# Mutating a nanobody against 7,8-dihydroneopterin aldolase

The starting design is a nanobody that lies along a helix of 7,8-dihydroneopterin aldolase from Alphaproteobacteria, with CDR3 reaching a nearby strand and loop.

Target sequence: MDRVRINVTKLALFAYHGVNDEEQRLGQRFYIDMSLIVAPVLATKSDLLDDTISYEDVIHCAEDAFLEKKYRTIERAASAVGSAIMAQFPTIQNLSVTVHKPSAPVAAIFDDVAVTVDFSRDG

Starting binder: DVQLVESGGGVVQPGGSLRLSCVASGYTSSIYIRGWYRQAPGKEREKVAHILSSGFLLYADSAKGRFTISRDESKNTVYLQMNSLRPEDTAAYYCRAYLLLDYRFYWGQGTLVTVSS

A model of the two together, with the target as the first chain:
């Protein structure tokens, strides 16, 4: 049975996640990476759109979940995105969601802070 | 000023149907997400159904199979068709819209749905 890995890289979203009042008022740019394993997949054997998962739909589900609320931590934001995707797309076996917060208000010099949450389907 | 105005609420017996409408006006940027939420007395507001500008639909588990979200872009209106209503569907129903360049949500004032015999 074929397995397909689909990667969505650097989905850019403006949102208000954070514990700091200025973050929750002014917002900042976040990036989302997603890696999903889909099985069984018939599209590697047929050239039919109905035999594959729509990465456009996955992106929209992620956007809806990420923008739904202001979360205090990016761990919670990543968990919310991943939970929504796992619920909406039953053919996803494994999902990794990474939320990047490059403008995190930390008194340090760095390029990025990111959190990854992994999901598995056990049924 | 961005305004969302809900209508179509009322009192209905269990098993009945209602169609809610939400008309948007006063916006200057694209509406990217529109949706319905509900809040029963003493409970937190919860998502019911969303429609994104692409047409992508999301339903809460409590709404699947009974409620349908749809839109009429010519009237700037989103609808919630509620069928097979139950007493636990009793709540204030709110329309919400996410405006793309505003980077924020706007809420309507709500419409009350009461399901009782």
């Amino acid at each position: 049975m074929d397995r397909v890995r689909i990667n969505v890289t650097k989905l850019a979203l403006f949102a208000y996640h954070g514990v700091n009042d200025e973050e929750q008022r002014l917002g900042q740019r976040f990036y989302i990476d997603m890696s999903l394993i889909v099985a069984p997949v018939l599209a590697t054997k047929s050239d039919l759109l109905d035999d594959t998962i729509s990465y456009e739909d996955v992106i929209h589900c992620a956007e809806d979940a990420f923008l739904e609320k202001k979360y205090r931590t990016i761990e919670r934001a990543a968990s919310a995105v991943g939970s929504a995707i796992m619920a909406q797309f039953p053919t996803i076996q494994n999902l990794s969601v990474t939320v990047h917060k490059p403008s995190a208000p930390v008194a340090a010099i760095f390029d990025d802070v990111a959190v990854t949450v992994d999901f598995s389907r056990d049924g | 000023d961005v305004q969302l105005v809900e209508s179509g609420g009322g009192v209905v017996q269990p098993g009945g149907s209602l169609r809610l409408s939400c008309v948007a006006s006063g916006y200057t940027s694209s509406i990217y997400i529109r949706g319905w939420y509900r809040q029963a007395p003493g409970k937190e507001r919860e998502k019911v159904a969303h429609i994104l500008s692409s047409g992508f639909l999301l339903y809460a588990d409590s709404a699947k199979g009974r409620f349908t979200i749809s839109r009429d872009e010519s009237k700037n209106t989103v609808y919630l068709q509620m069928n097979s209503l139950r007493p636990e569907d009793t709540a204030a129903y709110y329309c919400r819209a996410y405006l793309l360049l505003d980077y924020r949500f706007y809420w309507g004032q709500g419409t009350l749905v009461t399901v009782s015999s």

Numbering is sequential along each chain, not by an antibody scheme. The binder's CDR2 covers target His60 and Asp64, while CDR1 meets target Glu63, and CDR3 and the framework surround target Leu67 and Glu68.

All structures are computed, and each outcome comes from comparing how the predicted interfaces score, not from measurement.

## Round 1

Problem: What does arginine in place of Tyr103 do in the binder's CDR3?

Solution: Predicted affinity holds level, and the starting design remains the current lead. Arginine keeps the packing on target Phe14 and the backbone hydrogen bond to Tyr16. Losing the packing on Tyr16 and approaching the target's positive Arg29 apparently cost little.

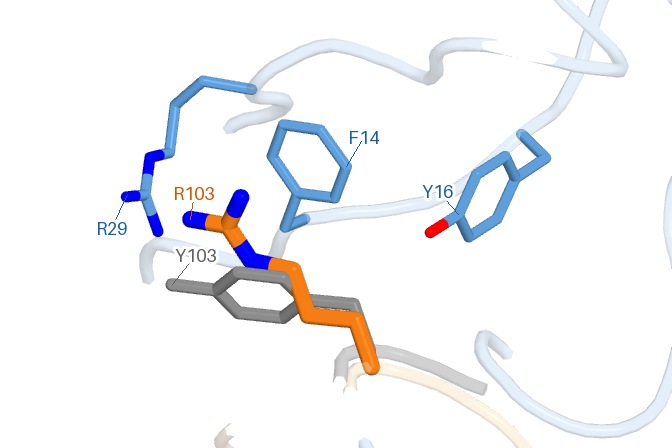
Arginine in place of Tyr103 near target Phe14, Tyr16 and Arg29, with the old side chain gray, the new orange and the target blue. In every panel, a dashed line is a polar contact in that particular model; the text follows the consensus of the predictions, so the two can differ.

## Round 2

Problem: How does lysine in place of Leu52, in CDR2, fare?

Solution: It is far inferior by the score. Leucine rests against target His60, whereas the variant cannot be placed reliably. A charged tip may be unwelcome at this packing site.

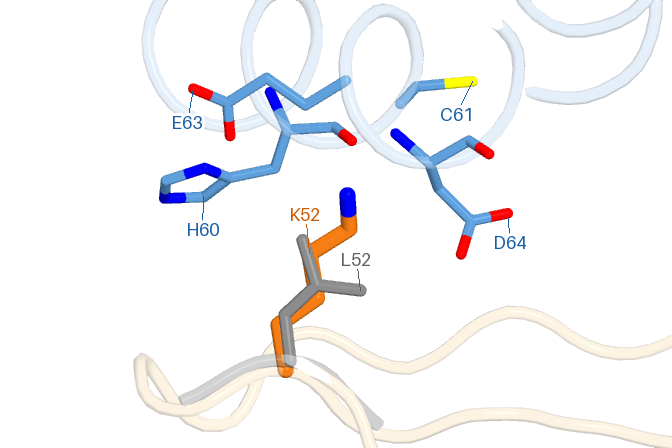
Lysine in place of Leu52, overlaid on the earlier pose, near target His60 and Asp64.

## Round 3

Problem: What follows from tryptophan in place of Arg34, in CDR1?

Solution: Predicted affinity rises, and this variant becomes the current lead. Neither side chain makes a lasting contact with the target, so the contacts do not explain the gain.

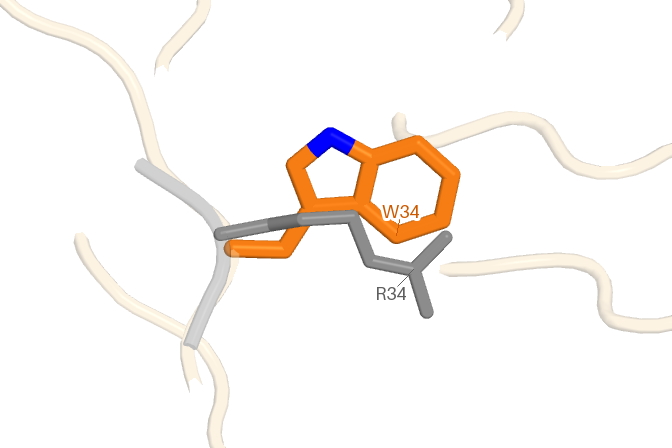
Tryptophan in place of Arg34, with no target residue close enough to draw.

## Round 4

Problem: What is the effect of threonine in place of Leu52, in CDR2?

Solution: Predicted affinity falls sharply, and the binder's position becomes uncertain. Short, polar threonine probably cannot supply the nonpolar surface that leucine presents to target His60.

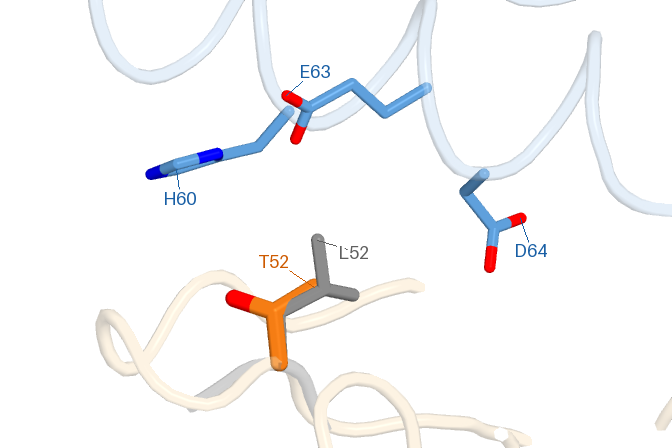
Threonine in place of Leu52, overlaid on the earlier pose, near target His60, Glu63 and Asp64.

## Round 5

Problem: CDR2 receives isoleucine in place of Phe56. What happens?

Solution: The variant is far inferior by the score and has no dependable placement. Phenylalanine lies against target Asp57, His60, Cys61 and Phe89. Since isoleucine is also hydrophobic, the ring's size or flatness seems to matter.

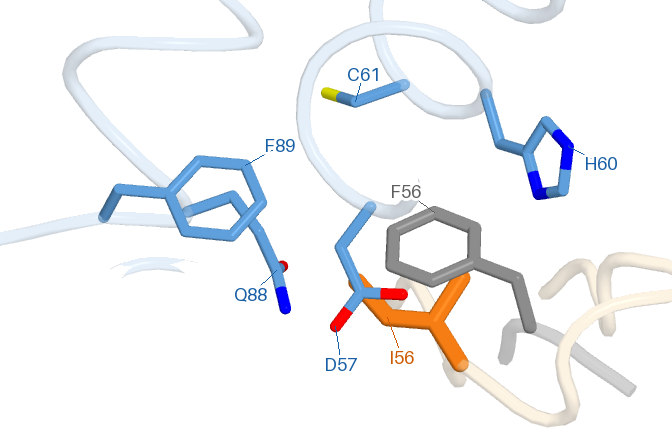
Isoleucine in place of Phe56, near target Asp57, His60, Cys61 and Phe89.

## Round 6

Problem: How does arginine in place of His50, in CDR2, compare?

Solution: The score is about even, so the current lead stays. A salt bridge to target Asp64 replaces histidine's hydrogen bond and packing there. Binder Lys47 loses its own bridge to Asp64 and leans on target Glu68, while binder Arg96 loses its bond to the Glu68 backbone. These changes may cancel.

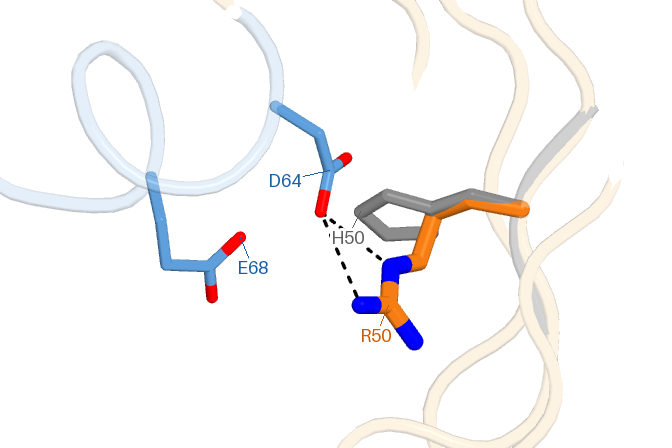
Arginine in place of His50, near target Asp64 and Glu68.

## Round 7

Problem: What comes of valine in place of Leu58, in CDR2?

Solution: Predicted affinity hardly moves, and leucine is retained. Leucine contacts target Asp64 and Gln88, while the shorter valine only grazes Asp64. Binder Leu52 now reaches Asp64, perhaps compensating.

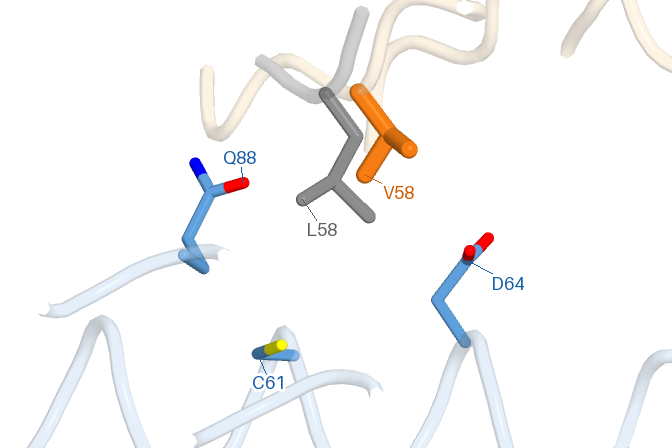
Valine in place of Leu58, near target Asp64 and Gln88.

## Round 8

Problem: CDR1 takes histidine in place of Ile33, and CDR2 takes alanine in place of His50 and asparagine in place of Phe56. What results?

Solution: Predicted affinity falls steeply, with no clear binding geometry. In the current lead, Ile33 brushes target Asp64 and Leu67, His50 hydrogen-bonds to Asp64, and Phe56 covers the patch around target His60. Losing that ring is a plausible cause, given round 5, but no mutation is isolated here.

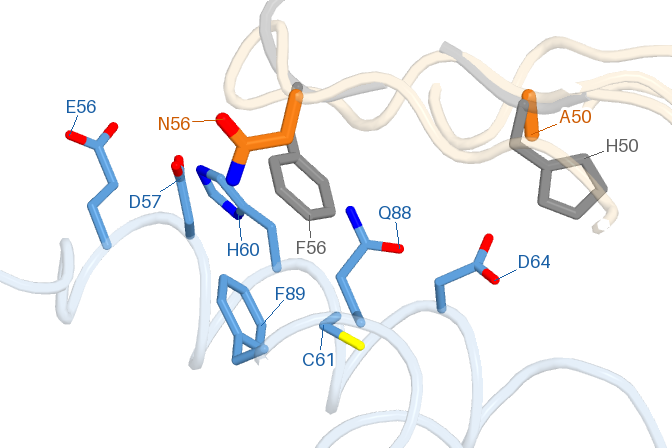
Asparagine in place of Phe56 and alanine in place of His50, overlaid on the earlier pose, near target Asp57, His60 and Asp64.

## Round 9

Problem: What happens with asparagine in place of Leu58 in CDR2, plus lysine in place of Arg96 and glycine in place of Phe105 in CDR3?

Solution: The combination is far inferior by the score, and its placement is unresolved. The original residues engage target Asp64 and Gln88, Glu68, and Leu67, respectively. Lysine preserves the positive charge, but two hydrophobic side chains disappear, and the blame cannot be apportioned.

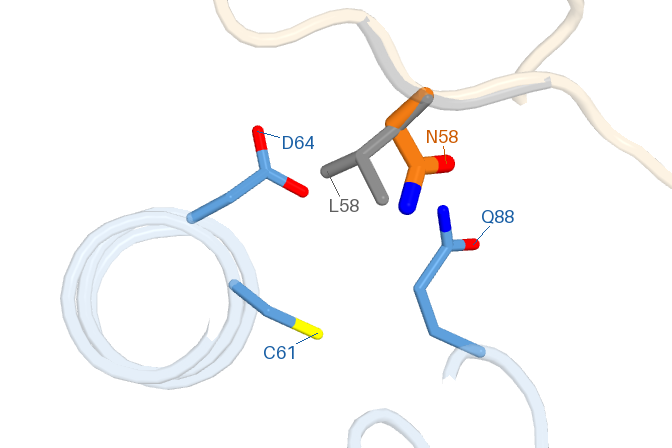
Asparagine in place of Leu58, overlaid on the earlier pose, near target Asp64 and Gln88.

## Round 10

Problem: How does tyrosine in place of Arg96, in CDR3, perform?

Solution: A large fall in predicted affinity follows, leaving no trustworthy pose. Arginine forms a salt bridge with target Glu68 and hydrogen-bonds to its backbone. Neutral tyrosine cannot pair charges, which probably contributes.

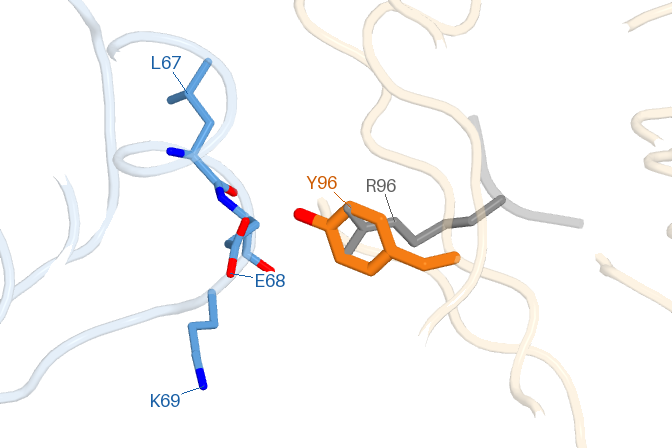
Tyrosine in place of Arg96, near target Leu67, Glu68 and Lys69.

## Round 11

Problem: What does glycine in place of Phe56 do in CDR2?

Solution: By the score it is greatly inferior, and the binder's orientation is in doubt. Glycine removes the ring that covers target Asp57, His60, Cys61 and Phe89, again suggesting that this patch favors a broad aromatic surface.

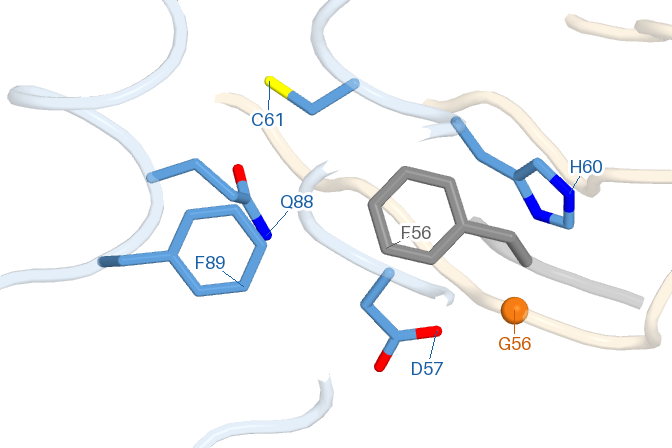
Glycine in place of Phe56, near target Asp57, His60, Cys61 and Phe89.

## Round 12

Problem: CDR3 receives asparagine in place of Arg96. What is the outcome?

Solution: Predicted affinity falls. Short, neutral asparagine loses arginine's hold on target Glu68, although binder Lys47 gains packing there. The drop is milder than with tyrosine, perhaps because the charge is lost without a rigid ring being added.

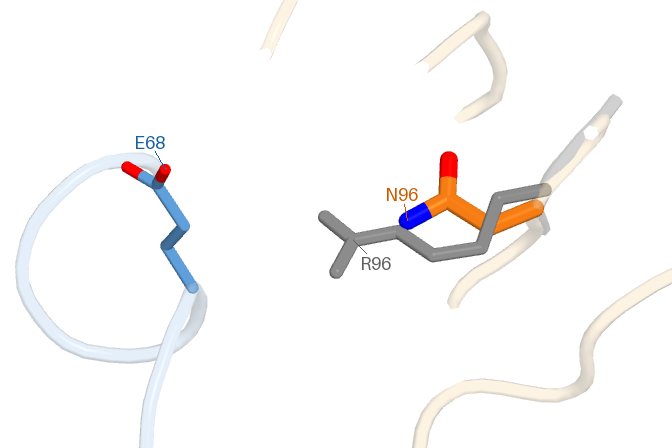
Asparagine in place of Arg96, near target Glu68.

## Round 13

Problem: How do lysine in place of Tyr32, asparagine in place of Leu58 and tryptophan in place of Arg96, one per CDR, fare together?

Solution: They are inferior by the score. Lys32 trades tyrosine's hydrogen bond and packing for a salt bridge with target Glu63. Asn58 hydrogen-bonds to target Asp64 but leaves Gln88, and Trp96 merely rests against target Glu68. Among other shifts, binder Tyr37 moves its hydrogen bond to the Glu68 backbone. Losing arginine's salt bridge may outweigh the new bonds, though the effects cannot be separated.

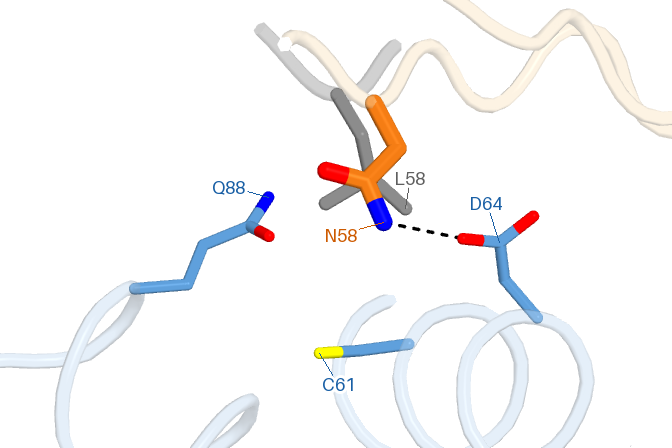
Asparagine in place of Leu58, near target Cys61, Asp64 and Gln88.

## Round 14

Problem: What comes of phenylalanine in place of Leu52 in CDR2, with glycine in place of Leu101 and glutamate in place of Asp102 in CDR3?

Solution: The variant is superior by the score, and all three mutations enter the current lead. Phe52 spans target His60 and Asp64, while binder His50 gives up packing on Asp64 and binder Phe56 leaves target Cys61 and Phe89. Position 101 still has no stable contact, and 102 still only skims target Tyr16. The larger ring may explain the gain, but it is not tested alone.

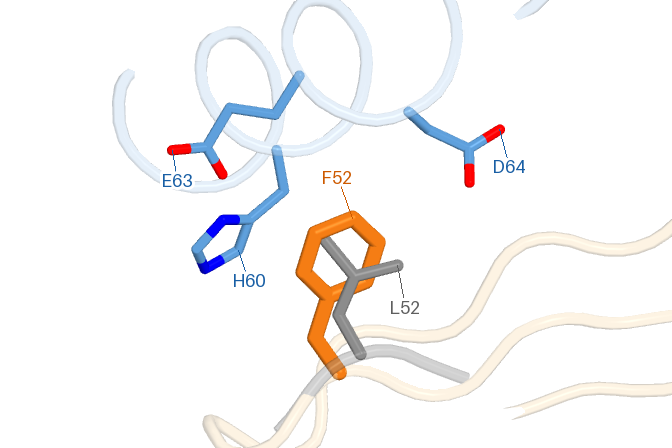
Phenylalanine in place of Leu52, near target His60, Glu63 and Asp64.

## Round 15

Problem: What is the effect of tryptophan in place of Phe105, in CDR3?

Solution: Predicted affinity rises, making this the current lead. Tryptophan keeps the packing on target Leu67 and adds a hydrogen bond to its backbone, probably through the ring NH that phenylalanine lacks. Target Glu68 also gains a salt bridge with binder Lys47 and a bond from binder Arg96 to its backbone.

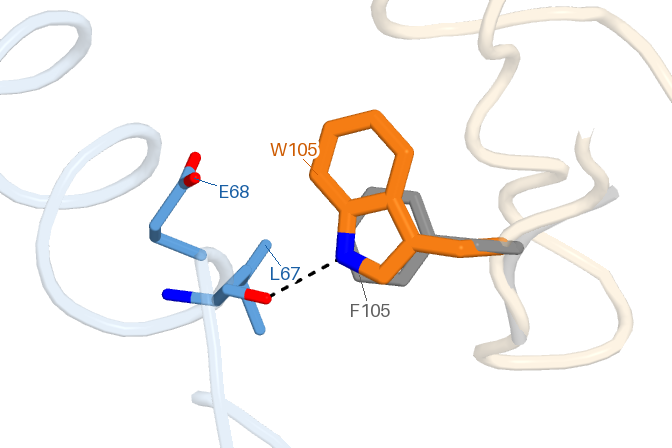
Tryptophan in place of Phe105, near target Leu67 and Glu68.

## Round 16

Problem: How does glutamine in place of Arg104, in CDR3, compare?

Solution: The two are comparable by the score, so arginine stays. Glutamine turns a glancing contact with target Tyr16 into a hydrogen bond, which may only repay the bonds to water that it displaces.

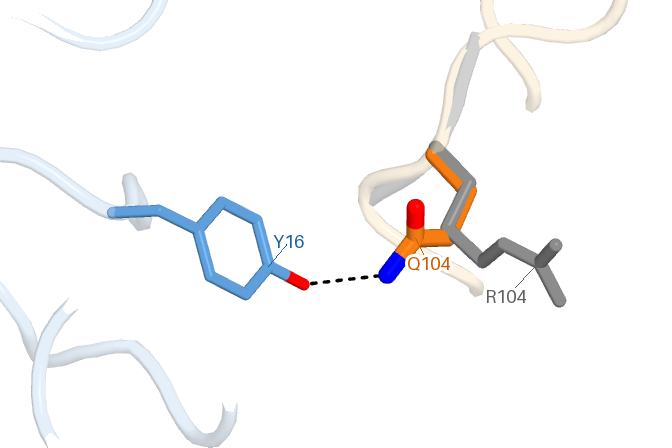
Glutamine in place of Arg104, near target Tyr16.

## Round 17

Problem: What follows from serine in place of Tyr32 in CDR1, with tryptophan in place of Tyr103 and aspartate in place of Trp105 in CDR3?

Solution: Predicted affinity falls heavily. Ser32 loses target Glu63, and Asp105 loses target Leu67. Trp103 lies against target Leu13 and Phe14 but lacks the backbone bond to Tyr16. Binder Arg96 also releases target Glu68 and bonds to the Leu67 backbone instead. Several of these losses probably contribute.

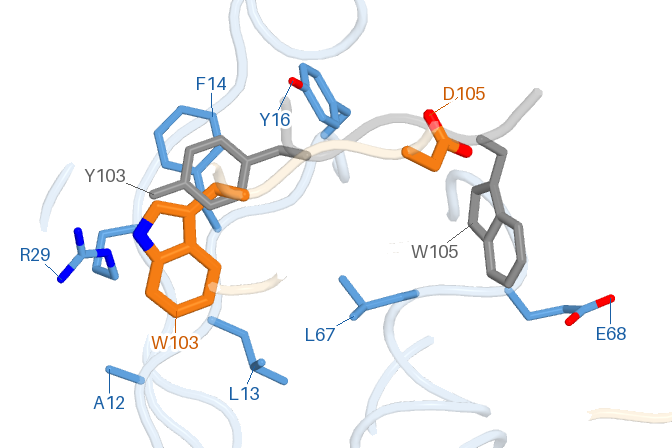
Tryptophan in place of Tyr103 and aspartate in place of Trp105, near target Leu13, Phe14, Tyr16 and Leu67.

## What the target wants

The best design comes from round 15 and is far superior to the start by the score, with a confidently predicted interface. It carries Trp34, Phe52, Gly101, Glu102 and Trp105.

Final binder: DVQLVESGGGVVQPGGSLRLSCVASGYTSSIYIWGWYRQAPGKEREKVAHIFSSGFLLYADSAKGRFTISRDESKNTVYLQMNSLRPEDTAAYYCRAYLLGEYRWYWGQGTLVTVSS

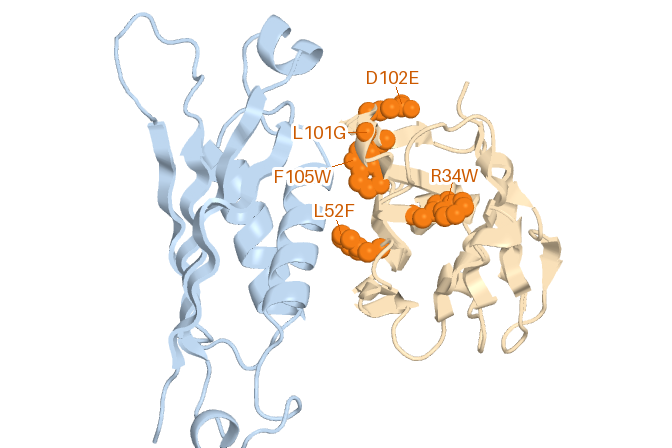
The final complex, with the target pale blue, the binder pale orange and side chains that differ from the start as orange spheres.

The predictions favor aromatic packing along the target helix: binder Phe56 against Asp57 and His60, a sizeable hydrophobic residue at 52 against His60, and tryptophan at 105 against Leu67. They also favor tryptophan at 34, for reasons the contacts do not reveal.

The helix's acidic residues are met by positive charges and hydrogen-bond donors. Binder Arg96 pairs with target Glu68, supported by framework Tyr37 and Lys47, neither of which is varied. Binder Tyr32 and His50 bond to target Glu63 and Asp64, respectively. Binder positions 50, 58, 103 and 104 each tolerate the one substitution tried there alone.

The predictions disfavor removing the ring at 56, putting charged or small polar residues at 52, and replacing Arg96. A new salt bridge or hydrogen bond does not by itself ensure higher predicted affinity, so each should be weighed against the contacts it displaces.